Variants of a minibinder against a Sporosarcina STAS domain-containing protein

The target is a STAS domain-containing protein from Sporosarcina: MNQIKEIEQLKATIAKYEEIISETSVPIITSIIDNTILLPIVGYIDKERMERIRTKVLEYAGEHRNTEAAVFDFSSIRLSDEEGLEMLTLELQLMQSELQLMGIRPIMVGFTPPFVRQMVSSGVSSEVESYANFKAALQTLMGEKGLSFSKD

The starting minibinder is: SALLDKLISRSEDFLKAYFKKKKAKSGEGKKDAIDAEYKKVIADLRKKIGGAPVTQASAKKALEEVFKKNPSLPEHAAKALFDEVDYQFANN

Here is the predicted structure of the unmutated complex.
């Protein structure tokens, strides 16, 4: 029947899009600072995407024994609702604990004002290493290694 | 159940990463023992949690039994699994 063939083609298309989404949703970028990775998180974020981020970061940490720091950039995220903000806060807290136990320093940059308010109200802000942007985070990390940015 | 499946899956994700990093930092002669330890921990986790604990307290008790059976696991590695139980029950 034509409907059976069409359904099979739609399923194959959906599976292809799911693979593309999975591979593009969690970019891990190596930094010029040794043993440091960069995760630019852009666009809508929900529970499923945070779960993919966690899974990808944990897999990377297991495969790359020398990873010492992970810098998460949230400056360009969008949240679908207020429940998403509470979920994001809880998921980040758990992932931070997991990374610290693996000897990986989690660093957050670019929190939006609503996210900062949620973190303060939840009591998480005192436990999270954060900076206004990547430059500030990198300046701190480089300073610890005896490196500095210089302007010409 | 969906909650227990999620709890097991996320706990296994952490353990896989933890043991893979442990193995990568070890000498060649210890890698097989680390693999065997990982497989035993996973099997014990699935057995104890797959027995369908119905409360947060019973899930934590099941985890305590996993760590009793696997005394070489350090307490700080166990903390992540207890935190996962708290997370799953808070979100469901």

Every structure and binding outcome here comes from computation, not from experiment.

Q: The starting design is the first template. Its Tyr87, on helix 4, lies against target Leu90, Glu91 and Leu94 and hydrogen-bonds to Glu91. Does the change Y87K affect binding?

A: It seems to: predicted binding weakens sharply, and the mutant cannot be placed reliably on the target. Lysine could in principle pair with the glutamate, but it is probably a poor substitute for a broad ring resting on leucines.

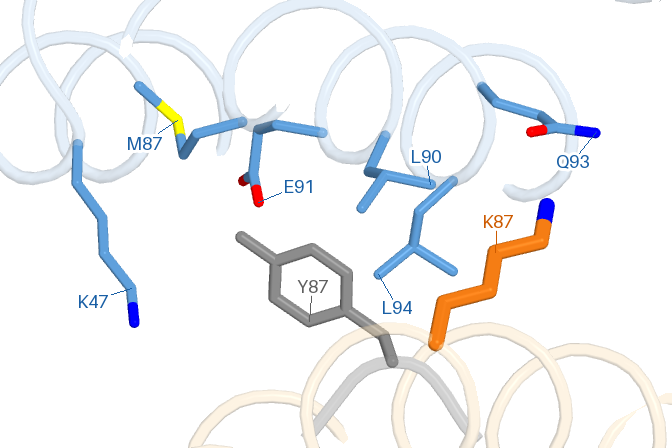
Y87K laid onto the template's pose, with the old side chain gray, the new one orange, and target residues including Leu90, Glu91 and Leu94 blue. The close-ups each come from a single predicted structure, whose polar contacts are dashed; the description keeps to bonds found in a majority of the models.

Q: Binder Arg10, on helix 1, forms salt bridges with target Glu51 and Glu91. It also touches target Arg54, despite their like charges, and makes a backbone hydrogen bond with it. What is the expected outcome of R10E?

A: Binding is likely to be severely impaired, and no dependable complex emerges. Reversing the charge presumably turns attraction to the glutamates into repulsion.

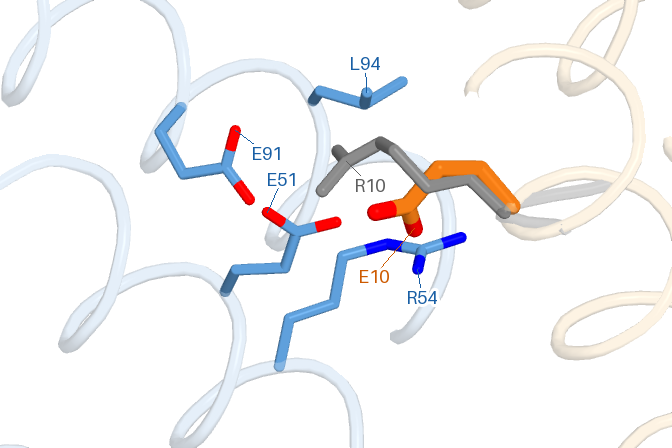
R10E laid onto the template's pose, beside target Glu51, Arg54, Glu91 and Leu94.

Q: On binder helix 4, Ala80 only grazes target Glu98 and Leu101, while Tyr87 covers target Leu90, Glu91 and Leu94. Tighter or looser binding after A80W/Y87R?

A: Much looser, by prediction, with no trustworthy binding position. Losing the tyrosine could be enough, as Y87K suggests, so the effect of the bulky tryptophan remains unknown.

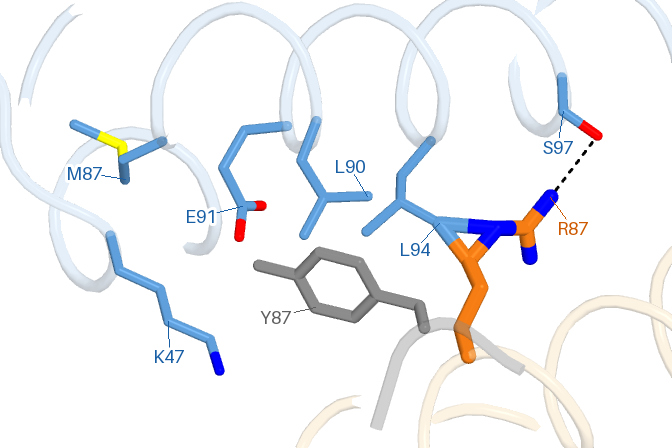
Y87R with target Lys47, Leu90, Glu91 and Leu94.

Q: Binder Arg10 pairs with target Glu51 and Glu91, and Lys25, farther along helix 1, rests on target Arg65. What is the verdict on R10K/K25H: tighter, looser or the same?

A: Far looser in the model, which leaves the binder's placement uncertain. Lysine keeps the charge at position 10, so arginine's reach and forked hydrogen-bonding tip may matter, although the histidine could share the blame.

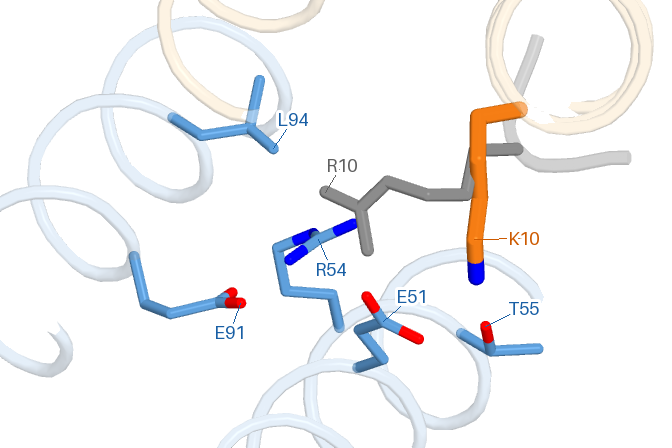
R10K with target Glu51, Arg54, Thr55 and Glu91.

Q: Binder Asp13 forms a salt bridge with target Arg54 and a hydrogen bond with target Thr55, a turn from where Arg10 meets the target's glutamates. What happens to affinity with R10E/D13E?

A: Predicted affinity falls steeply, and no clear arrangement is found. R10E does this by itself, so little can be learned about lengthening the acid at position 13.

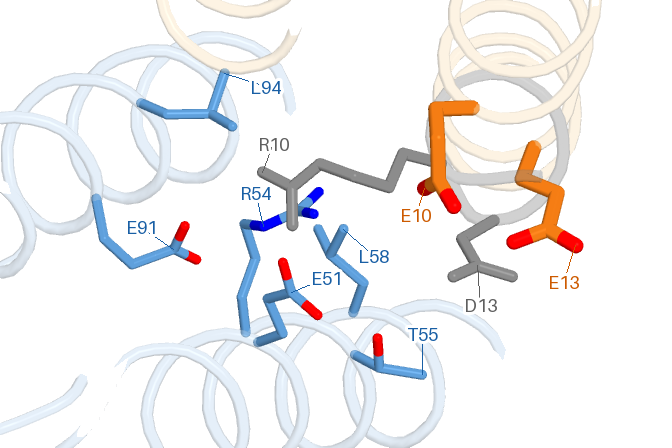
R10E/D13E with target Glu51, Arg54, Thr55, Leu58 and Glu91.

Q: Which way does affinity move with D13W, which replaces only the binder aspartate that bonds to target Arg54 and Thr55?

A: A long way down, according to the prediction, and the mutant has no convincing docked position. The aspartate's polar bonds are no longer available, but the trouble may well be size, since a large, rigid indole is hard to fit between facing helices.

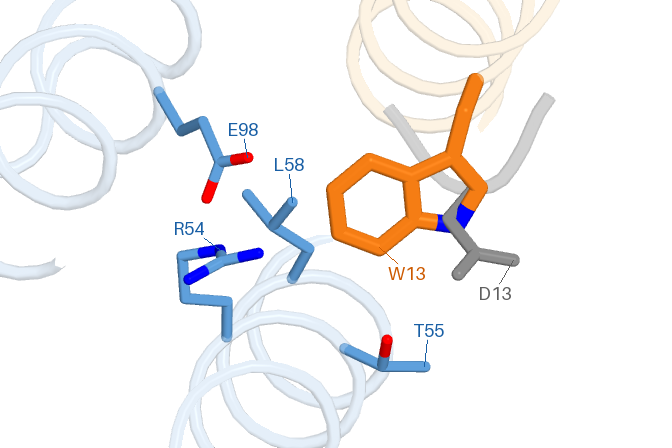
D13W with target Arg54, Thr55, Leu58 and Glu98.

Q: Binder Lys21, on helix 1, lies against target Arg65 and Met102 and hydrogen-bonds to the target backbone at Thr67 and Met102. Does K21R affect binding?

A: It seems to: predicted binding improves greatly, and this mutant becomes the template. Arginine keeps those contacts, adds hydrogen bonds to the target backbone at Ala61 and His64, and presses against target Ala61 and Ile104. Its flat guanidinium group offers hydrogen bonds over a wider span than lysine's amine, which probably suits the carbonyls exposed where the target's helices give way to loops.

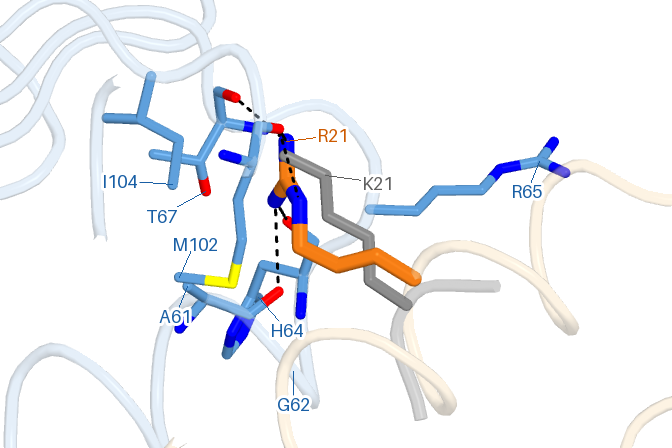
K21R with target Ala61, His64, Arg65, Thr67, Met102 and Ile104.

Q: Binder Glu84, on helix 4, makes a salt bridge with target Arg54 but sits near the like charge of target Glu98. How is E84L expected to compare with the new template?

A: Binding is likely to be badly impaired. The leucine reaches target Leu94, but neither that nonpolar contact nor relief from repulsion appears to make up for the lost salt bridge. Glu84 stays.

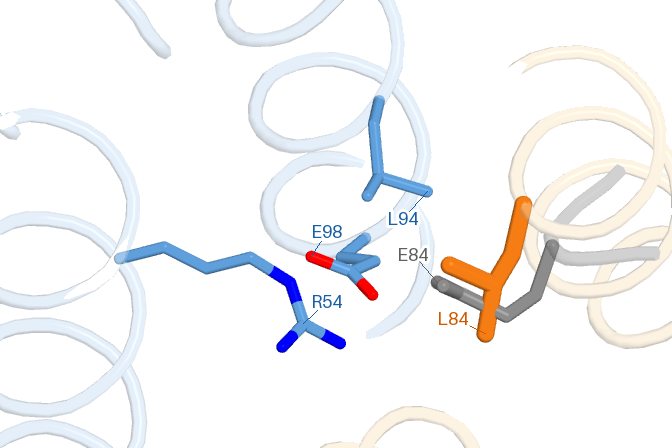
E84L with target Arg54, Leu94 and Glu98.

Q: In the template carrying K21R, binder Arg10 still lies against target Arg54, with a backbone hydrogen bond, and pairs with target Glu91. Tighter or looser binding after R10E here?

A: Much looser, the prediction says, again without a reliable complex. The added bonds at binder position 21 apparently cannot offset an acid placed among the target's glutamates.

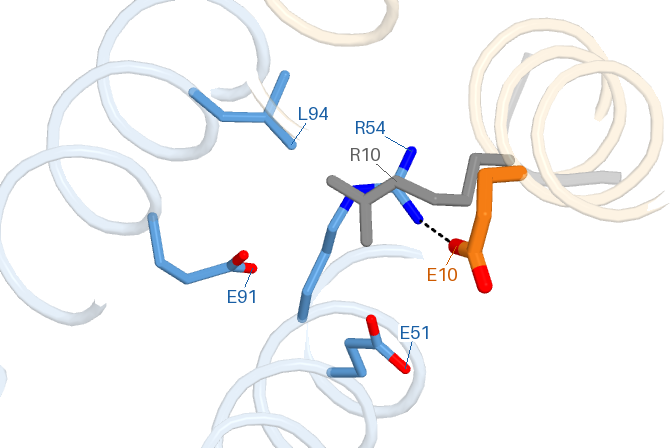
R10E with target Glu51, Arg54, Glu91 and Leu94.

Q: Binder Ala17, on helix 1, nestles against target Leu58 and Met102. What is the verdict on A17E?

A: Looser, as computed. The glutamate touches target Leu58 and Glu59 and no longer meets Met102. Some contacts form elsewhere, but the salt bridges from binder Asp13 to target Arg54 and from binder Lys20 to target Glu63 disappear. A longer, charged side chain probably fits this nonpolar spot poorly and unsettles its neighbors, and the template keeps alanine.

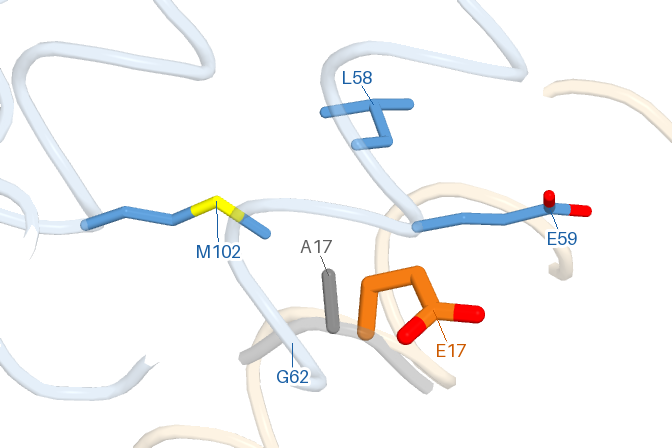
A17E with target Leu58, Glu59, Gly62 and Met102.

Q: Binder Phe14, on helix 1, leans on target Glu98 and Met102. What happens to affinity when F14V is introduced?

A: Predicted affinity rises, and the change joins the template. Valine retains only the Glu98 contact. Meanwhile, binder Arg10 gives up its bonds to target Arg54 and Glu91 for a salt bridge with target Glu51 and a hydrogen bond with target Thr55. The smaller side chain may let helix 1 settle more comfortably, though the contacts do not clearly explain the gain.

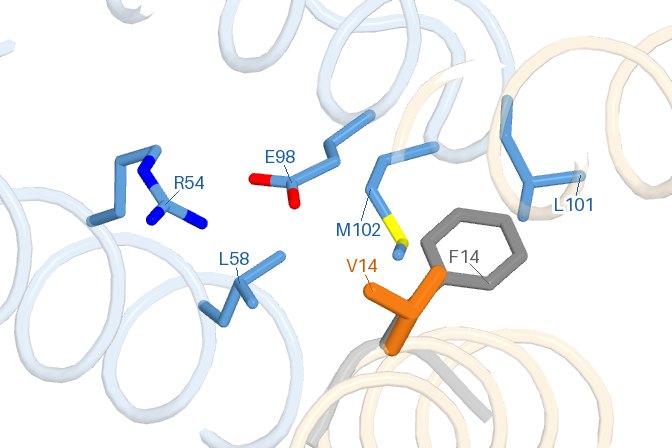
F14V with target Leu58, Glu98, Leu101 and Met102.

Q: Binder His76, on helix 4, touches target Gln100 and Leu101. Which way does affinity move with H76D?

A: Nowhere much: the computed affinity stays put, as does the template. Aspartate keeps the contact with Leu101 and loses Gln100, suggesting that the latter contributes little here.

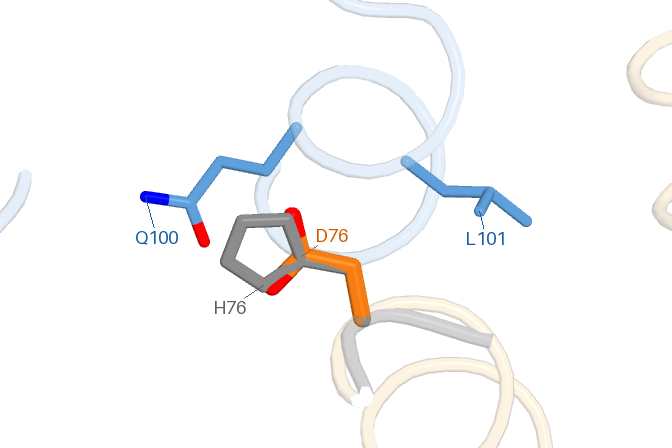
H76D with target Gln100 and Leu101.

Q: Binder Asp83, on helix 4, hydrogen-bonds to target Ser97. Does D83M affect binding?

A: It doesn't appear to in the model. Methionine trades the hydrogen bond for packing against target Gln93 and Leu94, while binder Arg10 loses its hold on target Glu51. The gains and losses may roughly cancel, and the change is not carried forward.

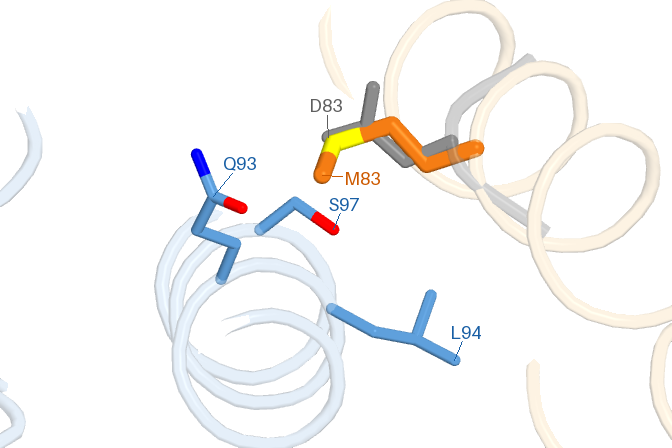
D83M with target Gln93, Leu94 and Ser97.

Q: Binder Lys20, on helix 1, rests against target Gly62. What outcome is expected for K20R?

A: Binding is likely comparable to that of the template, which keeps its lysine. Arginine touches target Glu63 as well as Gly62, but gains no network of backbone bonds like that at binder position 21. Either long, positive side chain seems to serve.

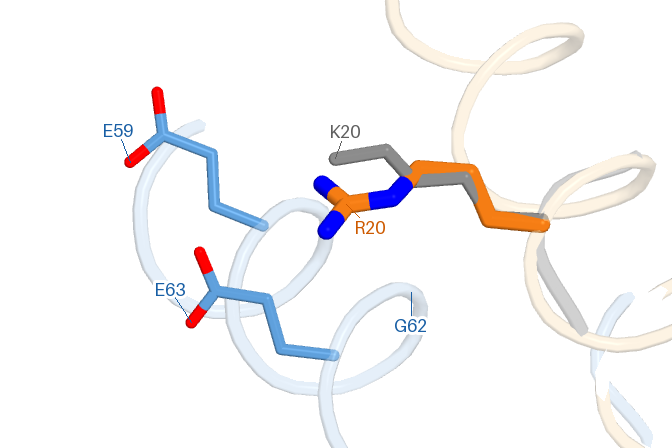
K20R with target Glu59, Gly62 and Glu63.

Q: In the current template, binder Asp13 only brushes target Thr55 and Leu58, and binder Ala80 sits against target Ser97. Tighter or looser binding after D13I/A80T?

A: Tighter, by prediction, and both changes enter the template. Isoleucine fits against Thr55 and Leu58, while threonine hydrogen-bonds to the side chain and backbone of Ser97 and touches target Glu98. Binder His76 also bonds to Ser97 as binder Asp83 lets go of it, and binder Arg10 moves its salt bridge from target Glu51 to Glu98. Moderate nonpolar bulk at position 13 and a small hydroxyl group at position 80 both look helpful, but neither is tested alone.

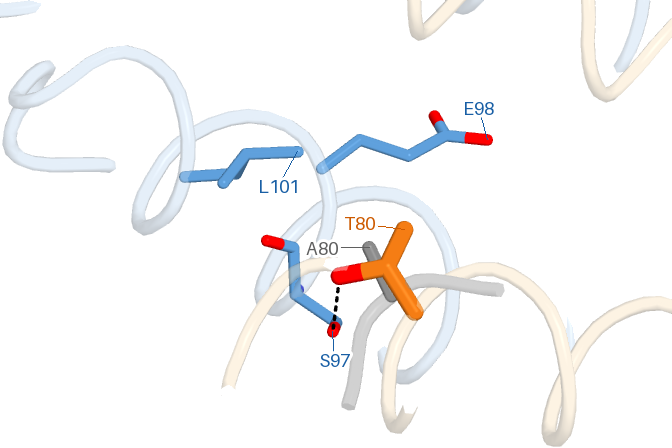
A80T with target Ser97, Glu98 and Leu101.

Q: Binder His76 now hydrogen-bonds to target Ser97 and lies against it, as well as against target Gln100 and Leu101. What is the verdict on H76F?

A: About the same predicted binding, so histidine stays. Phenylalanine touches the same residues without the hydrogen bonds. Together with H76D, this suggests a tolerant position where those bonds are dispensable.

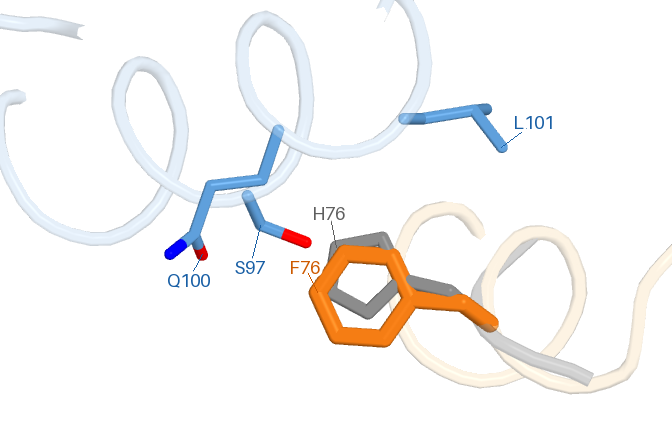
H76F with target Ser97, Gln100 and Leu101.

Q: Binder Arg10, still near target Arg54, now touches target Glu51, hydrogen-bonds to Thr55 and forms a salt bridge with Glu98. Binder Lys25 scarcely reaches target Arg65. What happens to affinity with R10L/K25E?

A: Modelled affinity falls, and the template is unchanged. Leucine just skims Thr55, and the glutamate makes no lasting contact. Binder Gln88 and Asn91 pick up target Glu51 and Lys47, respectively, but binder Thr80 loses its bond to the backbone of target Ser97. Losing arginine's polar contacts is the likelier cause, although the two changes cannot be separated.

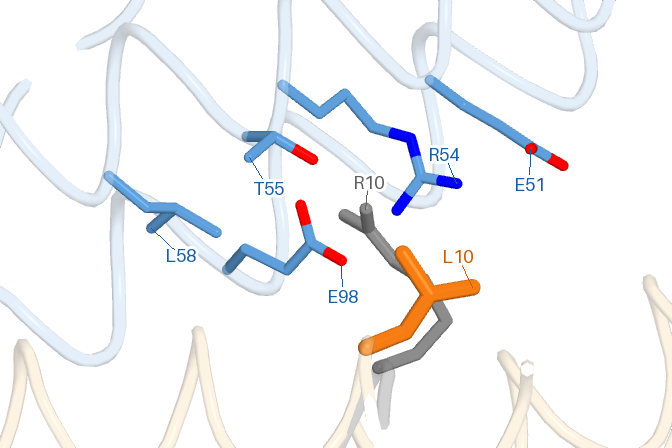
R10L with target Glu51, Arg54, Thr55 and Glu98.

The best design overall carries D13I/F14V/K21R/A80T and is predicted to bind far better than the start, with a confidently modelled interface: SALLDKLISRSEIVLKAYFKRKKAKSGEGKKDAIDAEYKKVIADLRKKIGGAPVTQASAKKALEEVFKKNPSLPEHAAKTLFDEVDYQFANN

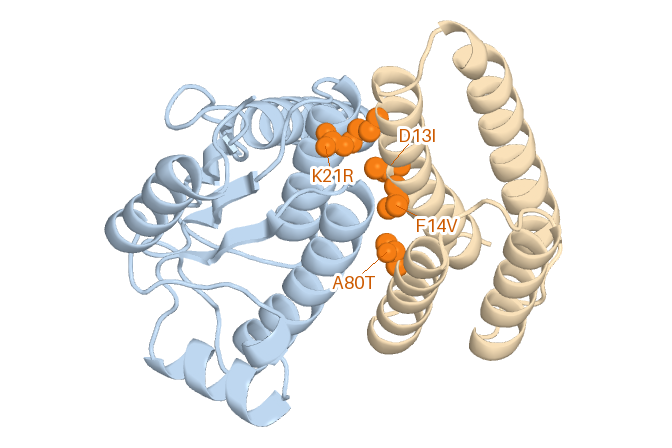
The whole final complex, with the target pale blue, the binder pale orange and the side chains that differ from the start as orange spheres.

The predictions favor a binder that meets this target with helices 1 and 4. On helix 1, they favor arginine at position 21, the clearest single gain, for bonding to the target backbone at Ala61, His64, Thr67 and Met102. They also favor arginine at position 10, within reach of the target's glutamates. Between these, small or medium nonpolar side chains do well: valine at 14, alanine at 17 against target Leu58 and Met102, and isoleucine at 13, which is supported only together with threonine at 80.

On helix 4, that threonine bonds to target Ser97, binder Glu84 pairs with target Arg54, and binder Tyr87 covers target Leu90 and Leu94 while bonding to Glu91. Binder positions 20, 76 and 83 accept the replacements tried without a clear gain. The predictions argue against an acid at position 10 or 17, tryptophan at 13, leucine in place of the acid at 84, and a flexible positive side chain in place of the ring at 87.